# Mutating an antibody Fv against FeoA

The target is FeoA from Methanobacteriaceae, a member of a family of small proteins associated with ferrous iron uptake. The site is a largely hydrophobic loop and its neighboring strands, bordered by charged side chains.

Target sequence: MTTVNDLKPGETGIVKRHKVKGSLGKHLKEMGLVNGTPIKLERVAPLGYPVEIRIQGFSLALRKEEAESIELE

Starting Fv: VH: EVQLVESGGGLVQPGGSLRLSCAASGFTISDYWMNWVRQAPGKGLEWVGQIASKLRDGTTHYAESVKGRFTISRDDSKNSLYLQMNSLKTEDTAVYYCARADPELYGLAYWGQGTTVTVSS VL: DIVMTQTPLSLSVTPGQPASISCKSSQSVLFYGQINLLNWVLQKPGQSPQRLIYEASKRYSGVPDRFSGSGSGTDFTLKISRVEAEDVGVYYCMQLAYGITFGQGTKLEIK

Structure prediction before any mutation:
């Protein structure tokens, strides 16, 4: 299974599905994080997490568990 | 149960070389970002460099003060981290610590006891 | 490079009294408006550094609740509500948003 964790900085994947929980999961759905949406890994913080993703023109940080919960095609 | 044990420190002349080791137990070293941090006598902590986990292909990063002179490596079969120090200067005199990152707590959660490097004529 | 500035550099406290240490960063360490990538680390005399606080305000397991962290962005504070003899040492803030940088340290002593 491929997730956001498998992207290298600068790479774009296509969202297959996500299981991000809580308010962040709800917010991501509202921002259009659905099947078929392009998602780019922009940067990794110095100790490996959080990671910065770019989706639908927005940037946000993901914690380890959140990045693992976004499955890519 | 997580333990980090540094070794290999000693007395060396300016321009010399030394290799430090950090033996890890209680976890698989390649699963974590590993760091070297040093402390000169009577001074504060200074980050030296790091090696990324296997997930990030073990890429290395260094402080400007040591770039080109120091090399960090990892031997997964020995569960060990290394710091190869070349072209040593007197300002490299310090206690050297290895430290393990915690990817969920965003910090250096575990530290070894340190090993002392003295660079002197 | 990001500069981390601690004040005071030295602090002498009567046992049972509070202590407060400031850490200011030259750039915001609030990662994308979401996560303060700031730690506090303690080094007791003759010992290795040990973890205290992550994400500006969260205590590591085993850290007494008399330690509390606060702040966001560029301005951070570590407070000890009642200083005990075992709290003697040097306190460092550490940022990890832009490389890894320590503050200069604050030495805490008991009067």
């Amino acid at each position: 299974m491929t997730t956001v964790n498998d992207l290298k900085p600068g790479e774009t994947g296509i969202v297959k599905r996500h299981k991000v929980k809580g308010s962040l999961g709800k917010h991501l759905k509202e921002m259009g994080l659905v099947n078929g949406t392009p998602i780019k890994l922009e940067r990794v913080a110095p100790l490996g997490y959080p990671v910065e993703i770019r989706i639908q023109g927005f940037s946000l940080a993901l914690r380890k568990e959140e990045a693992e919960s976004i499955e890519l095609e | 149960e997580v333990q980090l044990v540094e070794s290999g420190g000693g007395l060396v002349q300016p321009g010399g070389s030394l290799r430090l080791s950090c033996a890890a137990s209680g976890f698989t070293i390649s699963d974590y970002w590993m760091n070297w941090v040093r402390q000169a006598p009577g001074k504060g902590l200074e980050w030296v460099g790091q090696i990324a986990s296997k997930l990030r292909d073990g890429t290395t990063h260094y402080a400007e003060s040591v770039k080109g002179r120091f090399t960090i490596s990892r031997d997964d079969s020995k569960n060990s981290l290394y710091l190869q120090m070349n072209s040593l200067k007197t300002e490299d005199t310090a206690v050297y610590y290895c430290a393990r990152a915690d990817p969920e707590l965003y910090g250096l959660a575990y530290w070894g006891q340190g090993t002392t490097v003295t660079v002197s004529s | 490079d990001i500069v981390m500035t601690q004040t005071p550099l030295s602090l002498s406290v009567t046992p049972g009294q509070p202590a407060s240490i400031s850490c200011k960063s030259s750039q915001s360490v609030l990662f994308y408006g979401q996560i303060n990538l700031l730690n506090w680390v303690l080094q007791k005399p003759g010992q290795s550094p040990q973890r205290l606080i992550y994400e500006a305000s969260k205590r590591y397991s085993g850290v007494p609740d008399r330690f509390s962290g606060s702040g966001s962005g560029t301005d951070f504070t570590l407070k000890i509500s009642r200083v005990e003899a075992e709290d003697v040492g040097v306190y460092y803030c550490m940022q990890l948003a832009y490389g890894i940088t320590f503050g200069q340290g604050t030495k805490l002593e008991i009067k």

Numbering is sequential along each chain and follows no antibody scheme. Every structure and outcome here reflects a computed view of the interface, not a laboratory measurement.

In the starting model, target Pro46 and Leu47 sit between the two antibody chains. The heavy chain reaches toward target Lys8 and Tyr49, while the light chain covers target Arg43, Glu52 and Ala61. Both meet target Pro50 and Arg63. Each variant is compared with the reference, the best design so far.

## Light-chain Ala97Leu

Ala97Leu seems to leave predicted affinity intact. This CDR-L3 residue hydrogen-bonds to target Arg43 through its backbone, which leucine can do as well as alanine. Nearby contacts shift, but the larger side chain finds no partner of its own. The starting design remains the reference.

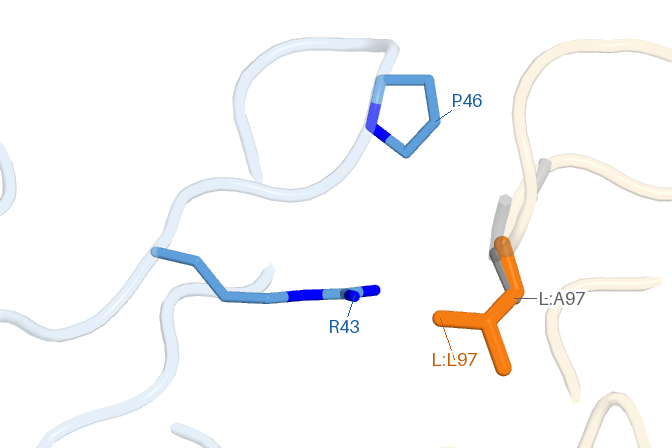
Light-chain Ala97Leu beside target Arg43 and Pro46, with the old side chain in gray, the new one in orange and target residues in blue. Each close-up shows one of several predicted models, with close polar atoms joined by dashes; only those that persist from model to model count as bonds in the text.

## Heavy-chain Trp33Tyr and light-chain Tyr98Ile

The modelled interaction between the target and the Trp33Tyr/Tyr98Ile variant benefits. In CDR-H1, tryptophan lies against target Val44, Leu47 and Gly48; tyrosine trades Val44 for Pro46. In CDR-L3, position 98 goes from grazing target Arg43 to grazing Pro46, and Arg43 switches its hydrogen bond from light-chain Ala97 to light-chain Tyr32.

The smaller ring may fit the target loop better, but neither mutation is tested alone. Both carry forward into the new reference.

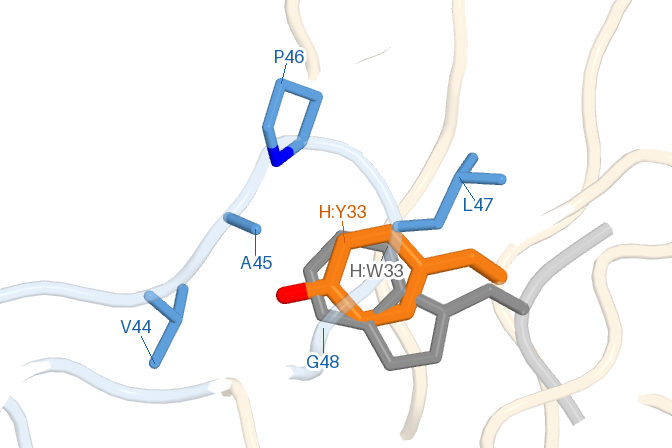
Heavy-chain Trp33Tyr with the target stretch from Val44 to Gly48.

## Light-chain Glu55Arg

Predicted affinity for the Glu55Arg variant goes down. The CDR-L2 glutamate forms a salt bridge with target Arg63, whereas arginine makes no lasting contact. Arg63 also loses its hydrogen bond with heavy-chain Tyr106 and its contact with light-chain Ile35. The negative charge probably holds Arg63 where both chains can reach it, and glutamate stays.

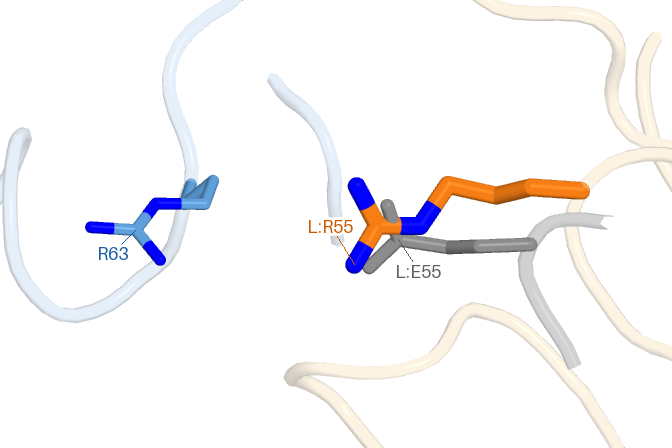
Light-chain Glu55Arg and target Arg63.

## Heavy-chain Gly107Phe and Leu108Ile

Honestly, the Gly107Phe/Leu108Ile mutant looks like a step backward in the prediction. In CDR-H3, position 107 still only brushes target Leu47 and position 108 still rests against it, so the contacts do not explain the loss. The loop may need glycine's flexibility or leucine's shape. Neither mutation is kept.

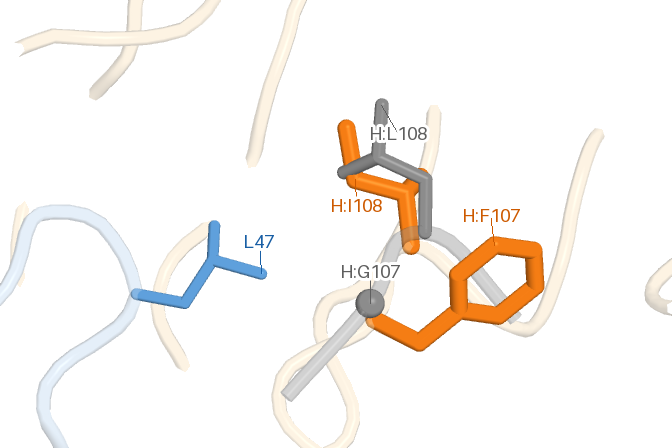
Heavy-chain Gly107Phe and Leu108Ile around target Leu47.

## Heavy-chain Glu104Asp

The modelled interface after Glu104Asp is plausibly as stable as before. The CDR-H3 glutamate leans on target Lys64 but sits near the like charge of target Glu65. The shorter aspartate draws back from both, perhaps trading a little contact for less repulsion. The reference is unchanged.

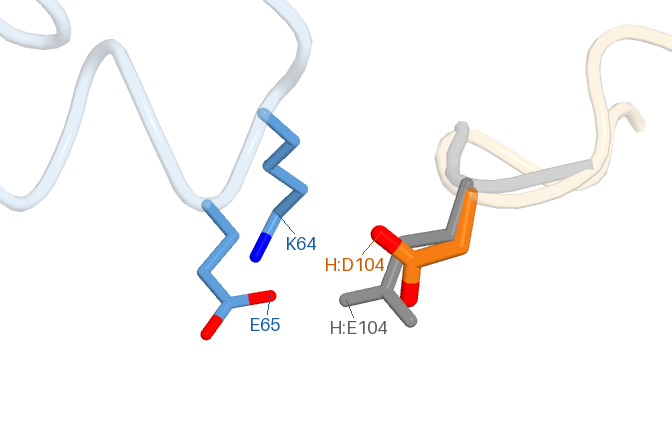
Heavy-chain Glu104Asp near target Lys64 and Glu65.

## Heavy-chain Asp57Arg and Tyr106Pro

With Asp57Arg and Tyr106Pro, the predicted affinity of the binder for the target falls. In CDR-H2, a salt bridge to target Lys8 becomes a meeting of positive charges. In CDR-H3, proline gives up tyrosine's contacts with target Tyr49, Pro50 and Arg63, including the hydrogen bond to Arg63.

Either change could account for the loss, which comes despite a new salt bridge between heavy-chain Glu104 and target Lys64. Both are set aside.

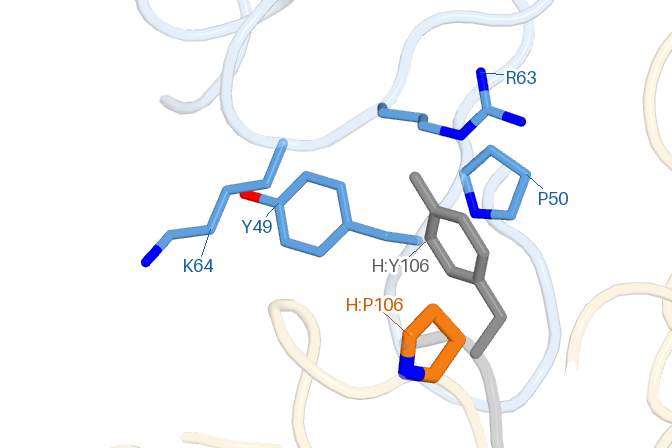
Heavy-chain Tyr106Pro with target Tyr49, Pro50, Arg63 and Lys64.

## Light-chain Gln34Val

Gln34Val seems to preserve computed affinity. The CDR-L1 glutamine lies against target Ala61 and hydrogen-bonds to its backbone, while valine only skims that residue. The bond appears dispensable, possibly because water can satisfy the same groups. The reference keeps glutamine.

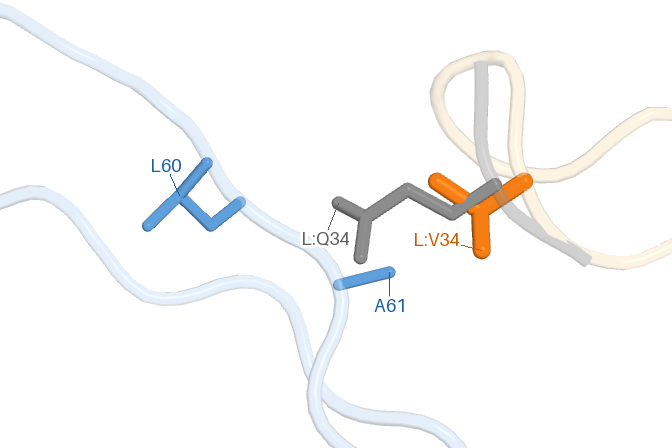
Light-chain Gln34Val beside target Leu60 and Ala61.

## Heavy-chain Glu104Asn

The predicted interaction between the target and the Glu104Asn variant is essentially unaffected. Asparagine removes the negative charge near target Glu65 but loosens the contact with target Lys64. Together with the aspartate result, this suggests that neither length nor charge matters much here. Glutamate remains.

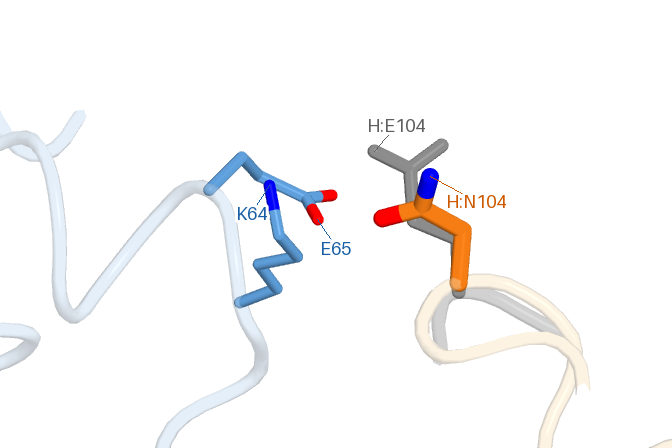
Heavy-chain Glu104Asn with target Lys64 and Glu65.

## Light-chain Leu96Ala

Predicted affinity for the Leu96Ala variant goes up. This CDR-L3 position contacts target Leu47 with either side chain. Elsewhere, light-chain Phe31 gains target Glu52, heavy-chain Tyr33 loses target Pro46, and light-chain Tyr32 loses its hydrogen bond to target Arg43.

These exchanges offer no clear explanation. Since several binder side chains already surround Leu47, a smaller one may relieve crowding while keeping the pocket nonpolar. This variant becomes the reference.

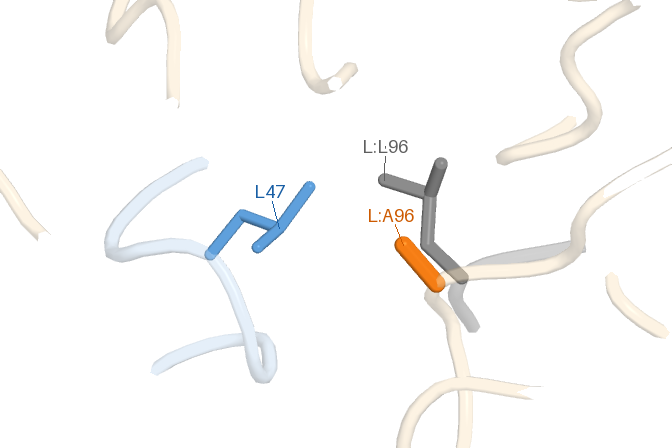
Light-chain Leu96Ala next to target Leu47.

## Light-chain Ala97Gly

The Ala97Gly mutant looks like a wash in the model. In the current reference, alanine makes only glancing contact with target Arg43 and Pro46, and glycine does the same. Light-chain Tyr32 recovers its hydrogen bond to Arg43 without evident benefit. Alanine stays.

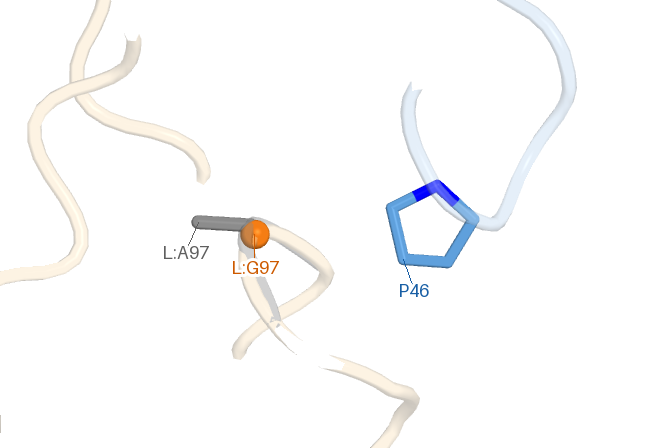
Light-chain Ala97Gly near target Pro46.

## Heavy-chain Pro103Trp

The computed interface after Pro103Trp is plausibly less stable. Both residues sit against target Tyr49 and Lys64, and heavy-chain Tyr33 even regains target Pro46, so the contacts leave the drop unexplained. Proline may hold CDR-H3 in a useful shape, or the indole may be too bulky. Proline is retained.

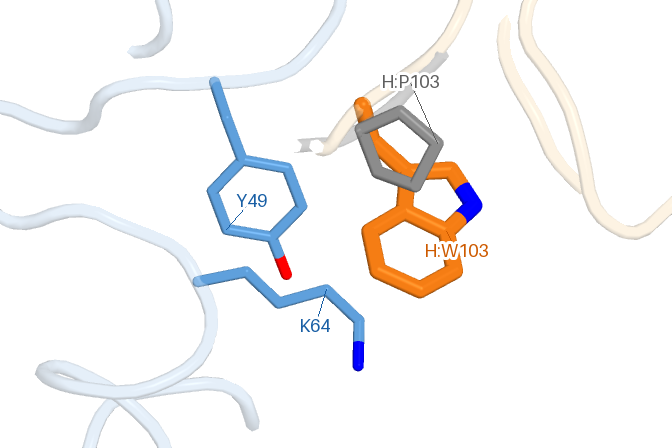
Heavy-chain Pro103Trp with target Tyr49 and Lys64.

## Heavy-chain Arg56Leu and Gly107Ala

With Arg56Leu and Gly107Ala, expected affinity falls. The CDR-H2 arginine hydrogen-bonds to the backbone of target Asn5 and Leu7 and touches target Val44. Leucine's side chain cannot donate those bonds and settles against target Pro9 instead. Position 107 stays at the fringe of target Leu47.

The lost bonds are a plausible cause, but this is also another unfavorable pair that replaces heavy-chain Gly107. Neither mutation carries forward.

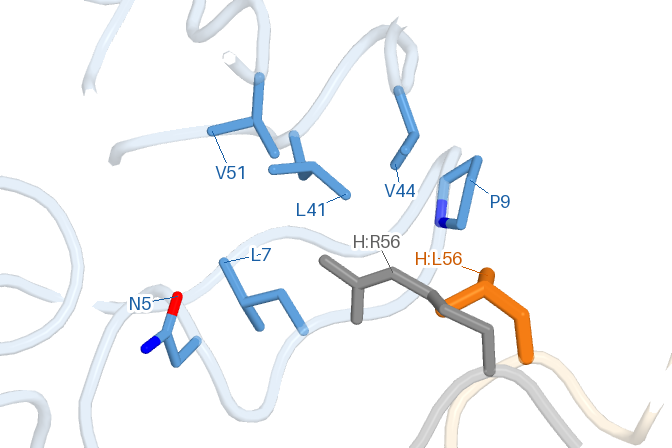
Heavy-chain Arg56Leu among target residues including Asn5, Leu7, Pro9 and Val44.

## Heavy-chain Leu55Asn and light-chain Ala97Trp

Together, Leu55Asn and Ala97Trp seem to diminish predicted affinity. Heavy-chain position 55, in CDR-H2, has only faint contact with target Asn5 and Tyr49 before and after. The light-chain tryptophan presses against target Arg43, while light-chain Phe31 loses Arg43 and target Ala45. Heavy-chain Arg56 also loses its bond to target Leu7.

Each mutation may disturb a useful neighbor, and their effects cannot be separated. The reference stands.

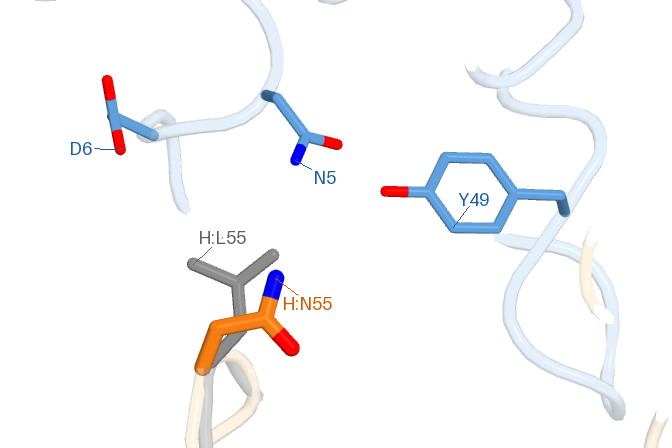
Heavy-chain Leu55Asn near target Asn5, Asp6 and Tyr49.

## Light-chain Tyr32Ala

The modelled interaction between the target and the Tyr32Ala variant benefits. The CDR-L1 tyrosine hydrogen-bonds to target Glu52 and lies across Glu52, Ser59 and Leu60. Alanine gives up the bond but still touches Glu52 and now meets target Ala61. Light-chain Ile35 also reaches Ala61, and heavy-chain Tyr33 and Leu55 gain target Pro46 and Asn5 respectively, although heavy-chain Arg56 leaves target Val44.

Gains on both chains suggest that removing the ring lets the whole Fv seat better. This variant becomes the reference.

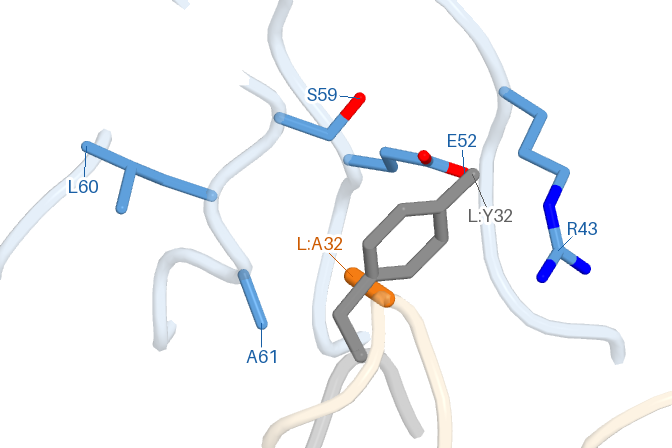
Light-chain Tyr32Ala with target Arg43, Glu52, Ser59, Leu60 and Ala61.

## Light-chain Ile100Val

Predicted affinity for the Ile100Val variant stays about the same. The shorter CDR-L3 side chain loses target Pro46 but keeps target Leu47, suggesting that the Pro46 contact contributes little from this position. Isoleucine is kept.

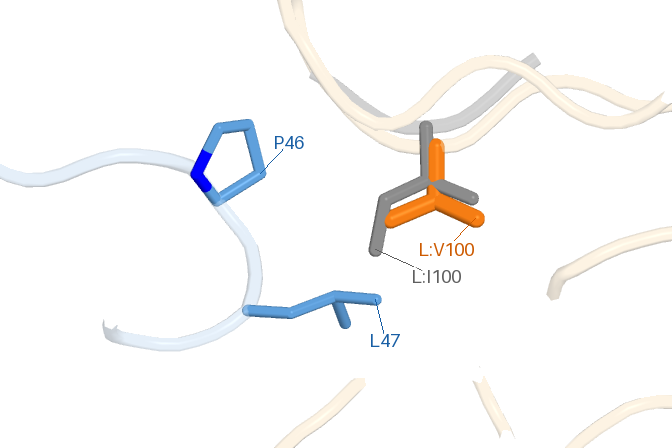
Light-chain Ile100Val beside target Pro46 and Leu47.

## Light-chain Ala97Arg

Honestly, the Ala97Arg mutant looks like a wash in the prediction. In this reference, alanine again has its backbone hydrogen bond to target Arg43. Arginine loses that bond and only brushes target Pro46, while light-chain Phe31 picks up target Val44. As with leucine and glycine, the position appears tolerant, and the reference is unchanged.

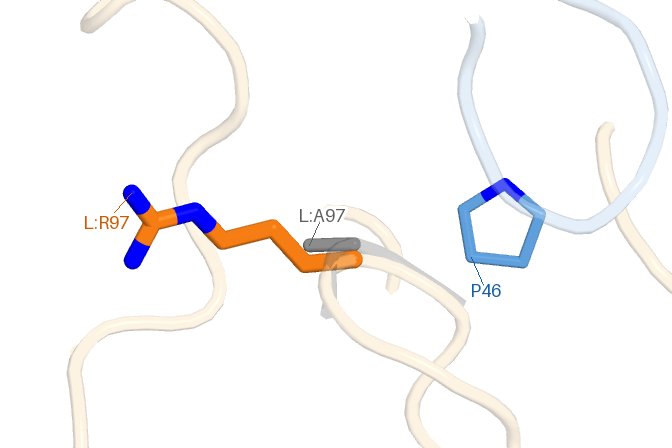
Light-chain Ala97Arg and target Pro46.

## Heavy-chain Arg56Trp and light-chain Gln34Gly

The modelled interface after Arg56Trp and Gln34Gly is plausibly less stable. Tryptophan exchanges arginine's bonds to the backbone of target Asn5 and Leu7 for nonpolar contact with target Pro9, Leu41 and Val44. Glycine loses glutamine's hold on target Leu60 and Ala61, and heavy-chain Pro103 parts from target Lys64.

The earlier tolerance of valine at light-chain position 34 points toward the arginine as the larger loss, but glycine could also loosen CDR-L1. Neither mutation is adopted.

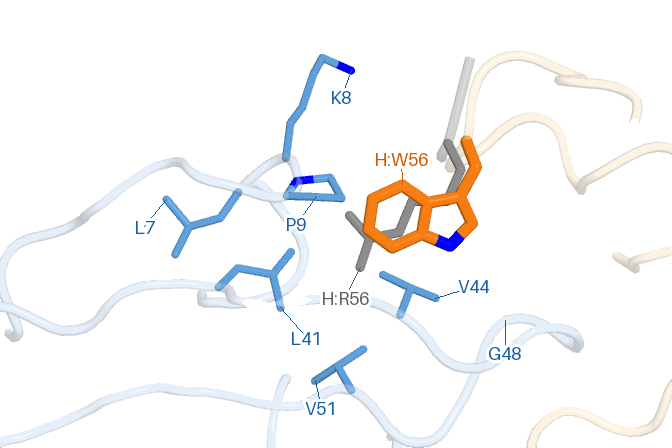
Heavy-chain Arg56Trp among target residues including Leu7, Pro9, Leu41 and Val44.

## The resulting design

The best design overall carries heavy-chain Trp33Tyr with light-chain Tyr32Ala, Leu96Ala and Tyr98Ile. It is predicted to be far better than the start, and its interface is modelled with confidence.

Final Fv: VH: EVQLVESGGGLVQPGGSLRLSCAASGFTISDYYMNWVRQAPGKGLEWVGQIASKLRDGTTHYAESVKGRFTISRDDSKNSLYLQMNSLKTEDTAVYYCARADPELYGLAYWGQGTTVTVSS VL: DIVMTQTPLSLSVTPGQPASISCKSSQSVLFAGQINLLNWVLQKPGQSPQRLIYEASKRYSGVPDRFSGSGSGTDFTLKISRVEAEDVGVYYCMQAAIGITFGQGTKLEIK

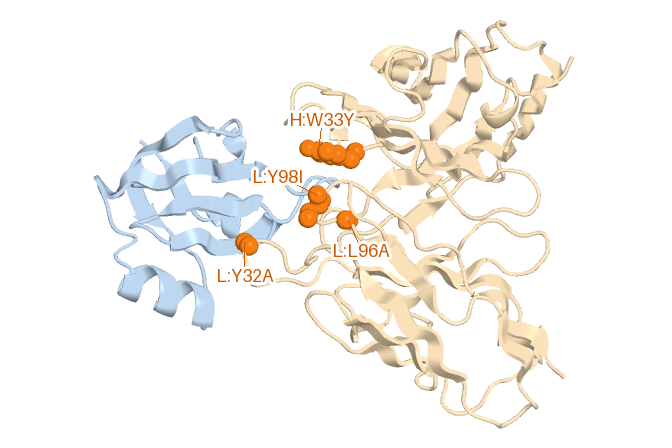
The whole final complex, with the target in pale blue, the binder in pale orange and side chains that differ from the start as orange spheres.

## What FeoA wants from a binder

The predictions favor an uncrowded, mostly nonpolar pocket around target Pro46 and Leu47, lined by heavy-chain Tyr33, Ala101 and Leu108 and light-chain Ala96 and Ile100. Heavy-chain Gln50 adds a hydrogen bond to the Pro46 backbone, and light-chain Phe31, Ile35 and Leu37 cover target Pro50, though none of these is tested by mutation. Alanine is preferred over the larger starting residues at light-chain positions 32 and 96, even at the cost of a hydrogen bond.

Around that pocket, the predictions favor complementary polar groups, most clearly an acid at light-chain position 55 facing target Arg63. They also favor proline over tryptophan at heavy-chain position 103, beside target Tyr49. Paired mutations give less direct support for keeping heavy-chain Asp57 opposite target Lys8, heavy-chain Arg56 as a donor to the target backbone, heavy-chain Tyr106 as an aromatic cover for target Tyr49, Pro50 and Arg63, and glycine at heavy-chain position 107.

Heavy-chain position 104 and light-chain positions 34, 97 and 100 accept the single substitutions tried, without predicted gain. The models argue against placing new positive charge opposite target Arg63 or Lys8, trading the arginine's backbone bonds for hydrophobic contact, and adding bulky rings to the CDR3 loops.